# Fitting a helical minibinder to LptC

This site on LptC, the periplasmic protein of the LPS export ABC transporter, posed a problem of mixed chemistry. Hydrophobic side chains lay beside charged ones and exposed loop backbone, so a binder had to cover greasy surface without leaving polar groups buried and unpaired.

Target sequence: MIRASRGLAAAAALVLAALAGCGRPQATVRYMAGGPDEAVTYDAAVFQLARGNRVQFFLFRRTAAPVGEADPDHEIVLLELPERSTYGWVKDDNVPAYRWVRRQGRDLVWRGTSGQARMRAADAKQHMHLDFQATLEPLERTPGGAYVLQGGLRFSEDIVLAQGLMNRYGQWLLGLVGKKPPEPPPAPAKPPAPSAPGRAAGR

Starting 73-residue binder: MYLNYKEFKKVAKKVEPDLSEDKIILLFDIFRDNNGNLTSEQLEFLLDLMGEKFSEEVKKEKEKEVRKVLRKK

The predicted pose of the binder on its target:
């Protein structure tokens, strides 16, 4: 009886979840202090290959603001993992994992301190499925506690978005975490893109 | 030269006609300056990245079409 009821409820819940979030990348925030999980839906889930046989994964979302809004709220998740099928990390593994939420002019930043990930080839070319769980701890200026960010979603190889995100937001994020930005490869015969918006005064 | 969103959308569609508007919005928002406009330097950078997947012949044809759009601006 209970198992049959749970099965019917589970099937209905799966159908409703698919209708509500179909086709959009989603990750889950699981609070270590307890409470309900929070689903976060992103506008893009992309990756690019990076130096040293590493893969940079990005989750990005912007607020529903008018196009061209000068300072829209946004969120970026960056995971930079060694290219391999399964990877577990701890803070000293030097695996960059960050979540940055800019909300109402405030920057909230968490750093990954441990976790695991599994990369699998997706059915389509230039796609990769990434299952991940990352324990994120707040940086000094970020209120709140640690949580687990987890996801199992399909990332698209997209050098345009990934390079754009690194160009616009990379130096800004590294400034927030107190690290010097990595030196990008020299662009051939093109002027460098403007740095992240934080290079403009008053950010 | 600066492009607003409407002008950028025309250029982006010439390079990759199958781009969704959601993607064009993301590209514009990521590459624009703080005043909401896309500079010539950022447009060139963006177009070079978009063109990396094309053969040199196709890239030249796309560049020609973009120049026509920009001349009408």
């Amino acid at each position: 009886m209970i198992r049959a009821s749970r099965g019917l409820a589970a099937a209905a819940a799966l159908v409703l979840a698919a209708l509500a979030g179909c086709g959009r990348p989603q990750a889950t925030v699981r609070y270590m202090a307890g409470g309900p999980d929070e689903a976060v839906t992103y506008d893009a889930a992309v990756f690019q290959l990076a130096r040293g046989n590493r893969v940079q994964f990005f989750l990005f979302r912007r607020t529903a603001a008018p196009v061209g809004e000068a300072d829209p709220d946004h969120e970026i998740v960056l995971l930079e993992l060694p290219e391999r099928s399964t990877y577990g990390w701890v803070k000293d593994d030097n695996v960059p994992a960050y979540r940055w939420v800019r909300r109402q002019g405030r920057d909230l930043v968490w750093r990954g301190t441990s976790g695991q990930a599994r990369m699998r080839a997706a059915d389509a070319k230039q796609h990769m499925h990434l299952d991940f769980q990352a324990t994120l701890e707040p940086l000094e200026r970020t209120p709140g506690g640690a949580y687990v960010l987890q996801g199992g979603l399909r990332f698209s190889e997209d050098i345009v978005l990934a390079q754009g995100l690194m160009n616009r937001y990379g130096q800004w994020l590294l400034g927030l975490v107190g690290k010097k930005p990595p030196e990008p490869p020299p662009a051939p015969a093109k002027p460098p893109a403007p740095s992240a918006p934080g290079r403009a005064a008053g950010r | 030269m600066y492009l607003n969103y409407k002008e950028f959308k025309k250029v982006a569609k010439k390079v990759e006609p199958d781009l969704s508007e959601d993607k064009i919005i993301l590209l514009f928002d990521i590459f624009r300056d703080n005043n909401g406009n896309l500079t010539s330097e950022q447009l060139e950078f963006l177009l070079d990245l978009m063109g990396e997947k094309f053969s040199e012949e196709v890239k030249k044809e796309k560049e020609k079409e973009v120049r026509k759009v920009l001349r009408k601006k």

All structures, and every judgement of whether binding rose, fell or held, were computed rather than measured. Each mutant was built on the working design, the best so far, and compared with it.

## Helices 2 and 3

The D22E+F45W mutant was predicted to perform better against the target than the starting design. In binder helix 3, F45 had touched target N167, whereas the larger tryptophan also reached Q163 and P191. Binder position 22, in helix 2, had no steady contact either way. The broader ring was thus the likelier contributor, though neither replacement was tested alone. Both entered the working design.

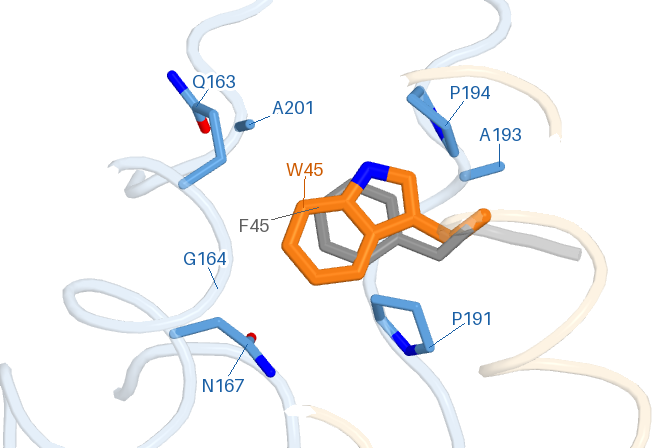
F45W near target Q163, N167 and P191, with the old side chain gray, the new one orange and target residues blue. These views use one predicted model apiece and draw its polar contacts as dashes; only those that persist from model to model count as bonds in the text.

Modelling indicated that F28L+Q42Y greatly weakened the interface. In binder helix 2, F28 had rested against target V67, but leucine found no steady partner, perhaps for lack of reach. Binder position 42, in helix 3, still only grazed target N167. The pose shifted, and binder D29 lost its hydrogen bond to the target's G68 backbone.

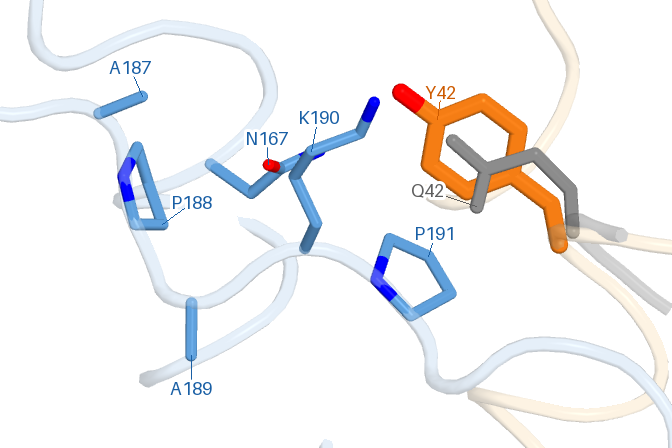
Q42Y near target N167, A187 and P188.

The L26I+E41A mutant bound far worse, according to the prediction. In binder helix 2, L26 had nestled against target D43, F60 and R62; isoleucine met Y98 and L173 instead, in a shifted pose. Branching nearer the backbone may have spoiled the fit. Binder position 41, in helix 3, had no steady contact before or after.

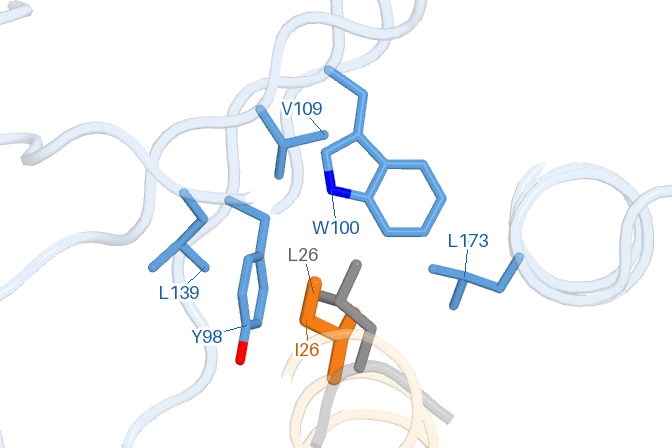
L26I near target Y98 and L173, with the old binder laid onto the new pose.

With K23W+Q42L, predicted binding weakened sharply. In binder helix 2, K23 had formed a salt bridge with target D158 and lain against L161, while binder Q42 had only brushed the target. No reliable pose emerged, so the loss of lysine's charge was only a plausible explanation.

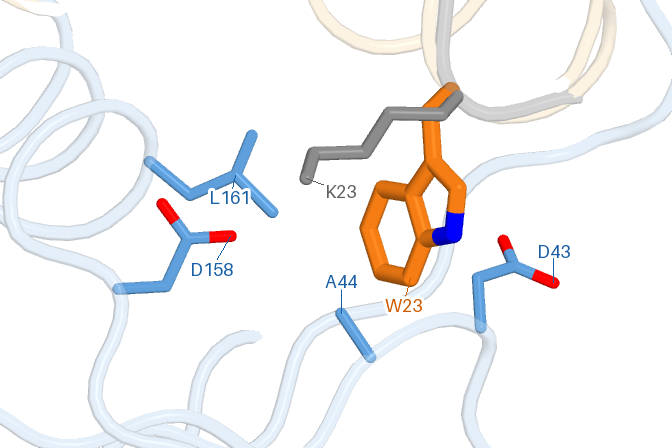
K23W laid onto the earlier design's pose, near target D158 and L161.

## Around the target's arginines

Under D29T+R32Q, interaction with the target was predicted to be favoured. In binder helix 2, D29 had formed a salt bridge with target R62; threonine hydrogen-bonded to R62, touched F60 and bonded to R168 through its own backbone. In the following binder loop, R32 had held a positive charge near target R168. Glutamine kept the backbone bond to R168 and exchanged a bond to the target's E69 backbone for one to that of D71.

Reduced repulsion and threonine's partly nonpolar surface may both have helped, outweighing some packing lost as the pose shifted. Both replacements joined the working design.

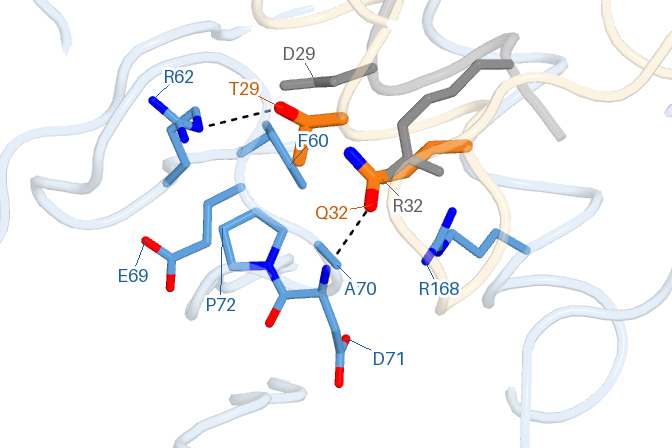
D29T+R32Q near target F60, R62, D71 and R168.

The L26N+Q42I mutant was predicted to perform far worse than the working design, and could not be placed with confidence. Binder L26 had covered target D43 and F60, and a polar amide probably suited that aromatic ring poorly. Isoleucine also removed binder Q42's amide at the rim, so the blame could not be assigned.

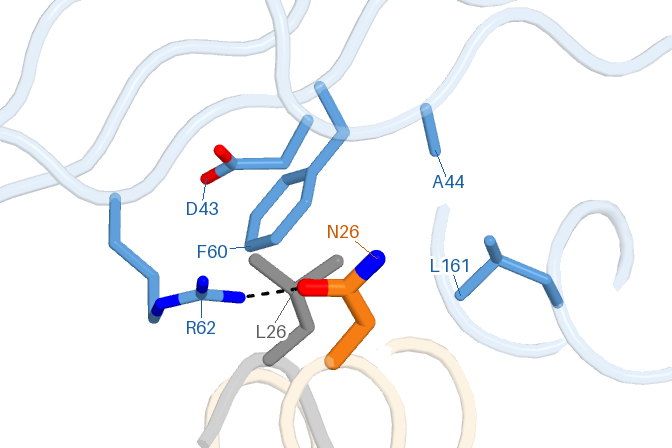
L26N near target D43, F60 and R62.

Modelling indicated that I25Y+E41D greatly weakened the interface. In binder helix 2, I25 had fitted against target R62 and V67, while binder E41 had skimmed target A187. Tyrosine may have been too bulky, but there was no dependable pose to inspect.

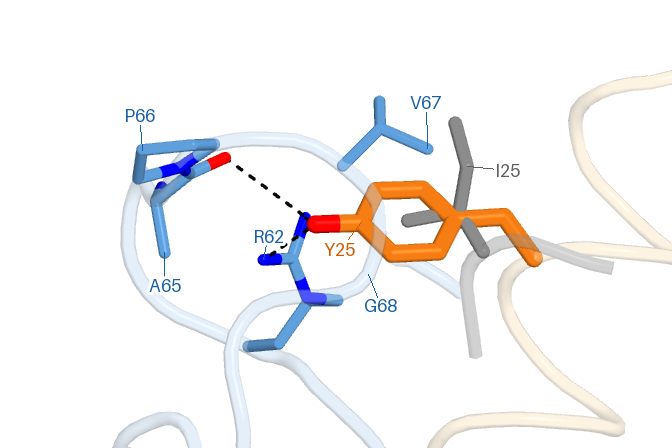
I25Y near target R62, P66 and V67.

## The binder's loop and periphery

The N34G+E52Y mutant was expected to bind worse. Binder loop residue N34 had touched target E183; glycine instead made a backbone hydrogen bond with target D71. In binder helix 3, E52Y removed a salt bridge with target R199. The pose moved, and binder T29 lost its contacts with target F60 and R168. The new bond apparently could not repay these losses.

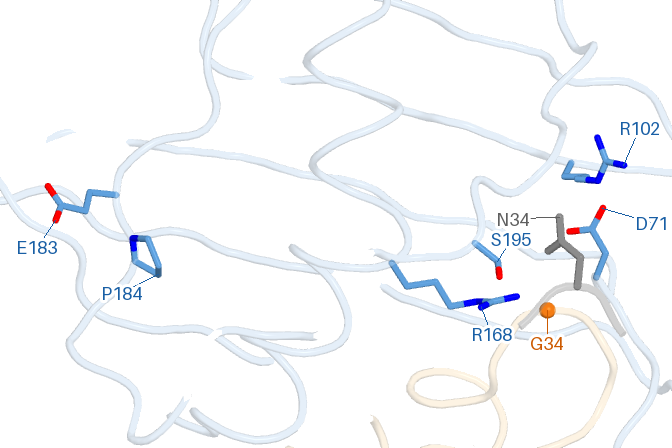
N34G near target D71, R168 and E183.

With K60R+L70V, predicted binding fell steeply. Both positions lay in binder helix 4 and had no steady target contact before or after, so the contacts did not explain the result.

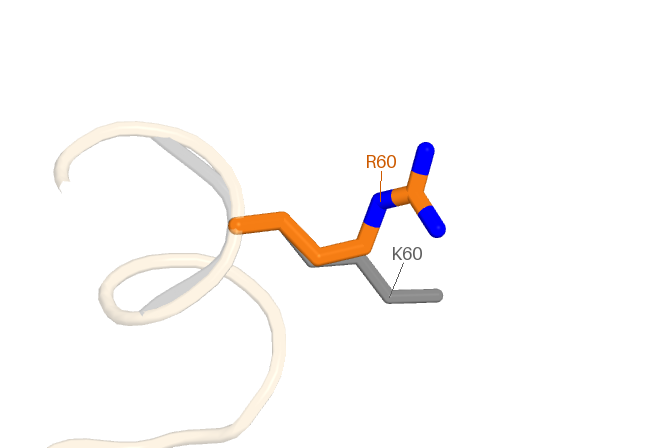
K60R, with the old binder laid onto the new pose and no target residue close enough to draw.

Under L26N+N34G, the modelled interaction was strongly disfavoured. Binder N26 still touched target F60 and hydrogen-bonded to R62, but left D43. Binder G34 again bonded to target D71. In the shifted pose, binder T29 lost its bonds to target R62 and R168, suggesting that the new hydrogen bonds came at the expense of existing ones.

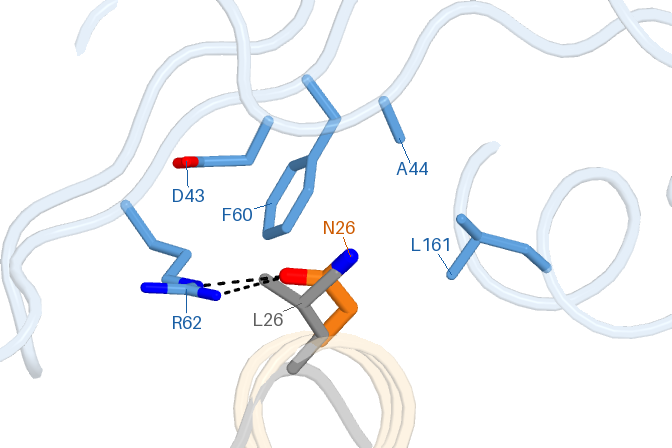
L26N near target D43, F60, R62 and L161.

The Q32D+E52Q mutant was predicted to perform on a par with the working design, which was retained. Binder D32 gained a salt bridge with target R168 but lost glutamine's bond to D71, while binder Q52 gave up the bridge to target R199. The pose shifted, and the gains and losses may have cancelled.

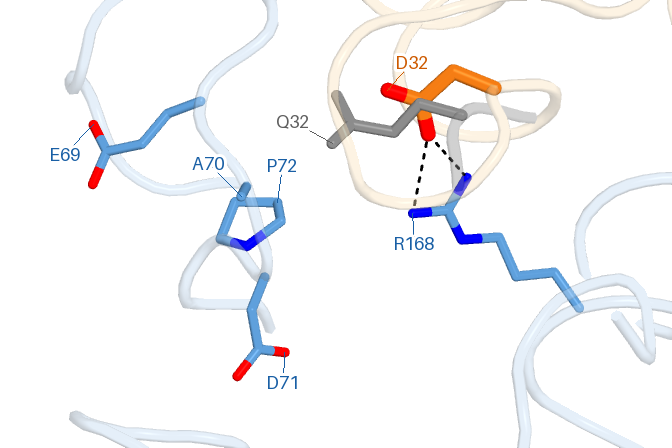
Q32D near target D71 and R168.

Modelling indicated that G36V+Q42Y severely weakened the interface, leaving no trustworthy pose. Binder G36 had lightly touched target G68 and A70, and binder Q42 had brushed target N167 and P185 to A187. Valine may have strained a loop shape that glycine allowed, although Q42Y had now appeared in two poor mutants.

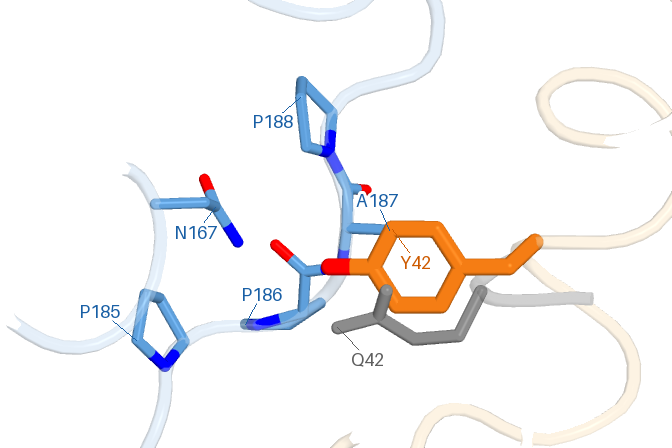
Q42Y laid onto the earlier design's pose, near target N167, P185 and P186.

## The face of the target's helix and neighbouring strands

The Y5L+L26F mutant was expected to bind far worse, and its placement was uncertain. In binder helix 1, Y5 had leaned on target V67 and G68, which leucine might not reach. Phenylalanine might equally have crowded binder L26's seat against target D43 and F60.

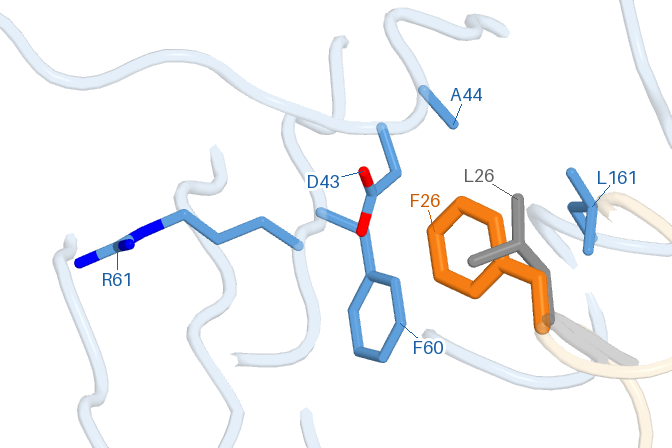
L26F laid onto the earlier design's pose, near target D43, F60 and L161.

With I30V+L46H, computed binding weakened greatly. In binder helix 2, I30 had contacted target F60, G164, L165 and R168. In a shifted pose, the shorter valine gained L161 but lost F60 and the backbone bond to R168. In binder helix 3, H46 pressed against target V160, which leucine had only grazed. Looser packing or a polar ring on greasy surface could have been responsible.

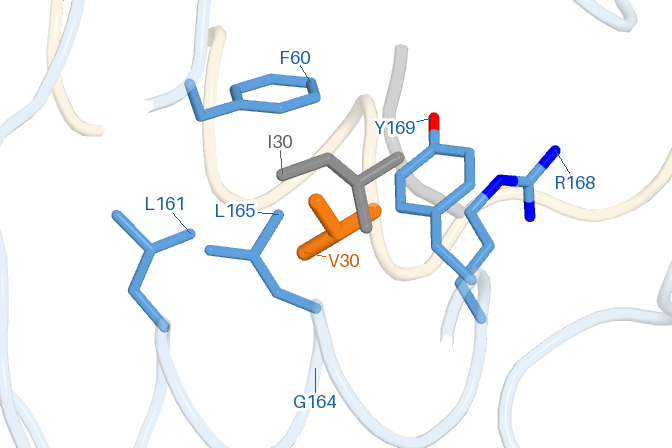
I30V near target F60, L161, G164 and L165.

Under K23R+L46R, the predicted interaction was strongly disfavoured, with no reliable pose. Binder R23 kept the charge that had paired with target D158 but changed its shape. Binder R46 introduced a charge where leucine had skimmed hydrophobic target V160, plausibly a costly place to shed water.

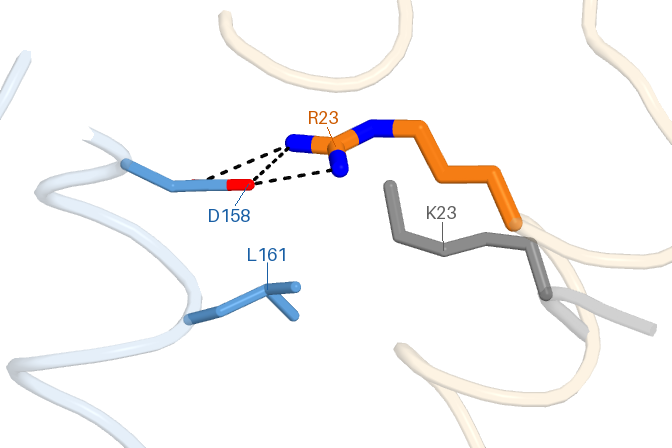
K23R near target D158 and L161.

The L27V+L49F mutant was predicted to perform far worse than the working design. In binder helix 2, L27 had sat against target L161, which valine only brushed. In binder helix 3, L49F kept target V160 but traded Q163 for I159. Binder W45 lost target N167 and binder M50 lost target V160, suggesting that the altered sizes disturbed neighbouring packing.

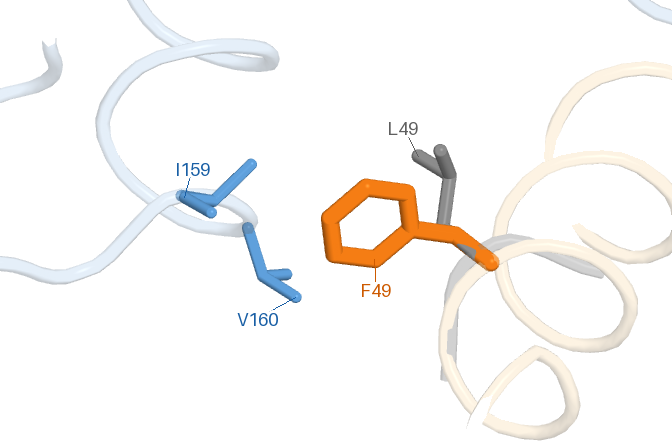
L49F near target I159 and V160, with the old binder laid onto the new pose.

## The whole interface

The best design carried D22E+D29T+R32Q+F45W. It was predicted to bind far better than the start, with a confidently modelled interface.

Final sequence: MYLNYKEFKKVAKKVEPDLSEEKIILLFTIFQDNNGNLTSEQLEWLLDLMGEKFSEEVKKEKEKEVRKVLRKK

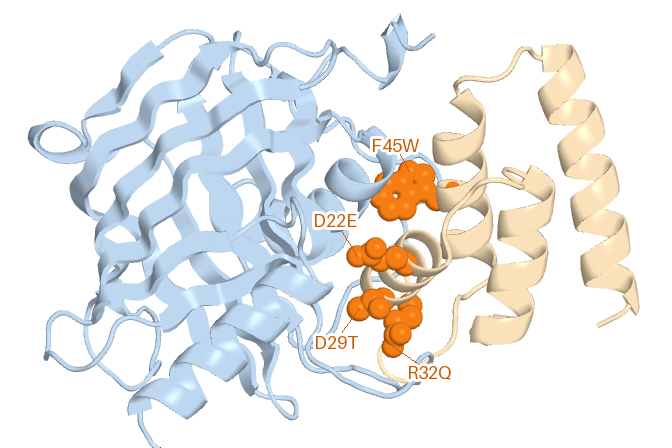
The final complex, with the target pale blue, the binder pale orange and side chains that differ from the start as orange spheres.

The predictions favoured a binder with an aliphatic centre: I25 against target R62 and V67, L26 and I30 against target F60, L27 against target L161, and L49 and M50 against target V160. Around it, they favoured a broad ring at binder position 45, lysine at 23 facing target D158, and neutral hydrogen-bonding residues at 29 and 32 near target R62 and R168. Aspartate at binder position 32 was tolerated alongside E52Q.

Because replacements came in pairs, these preferences remained inferences. The predictions argued against reshaping binder L26, shortening binder L27 or I30, placing polar or charged groups beside target V160, and assuming that positions with little target contact were free to change.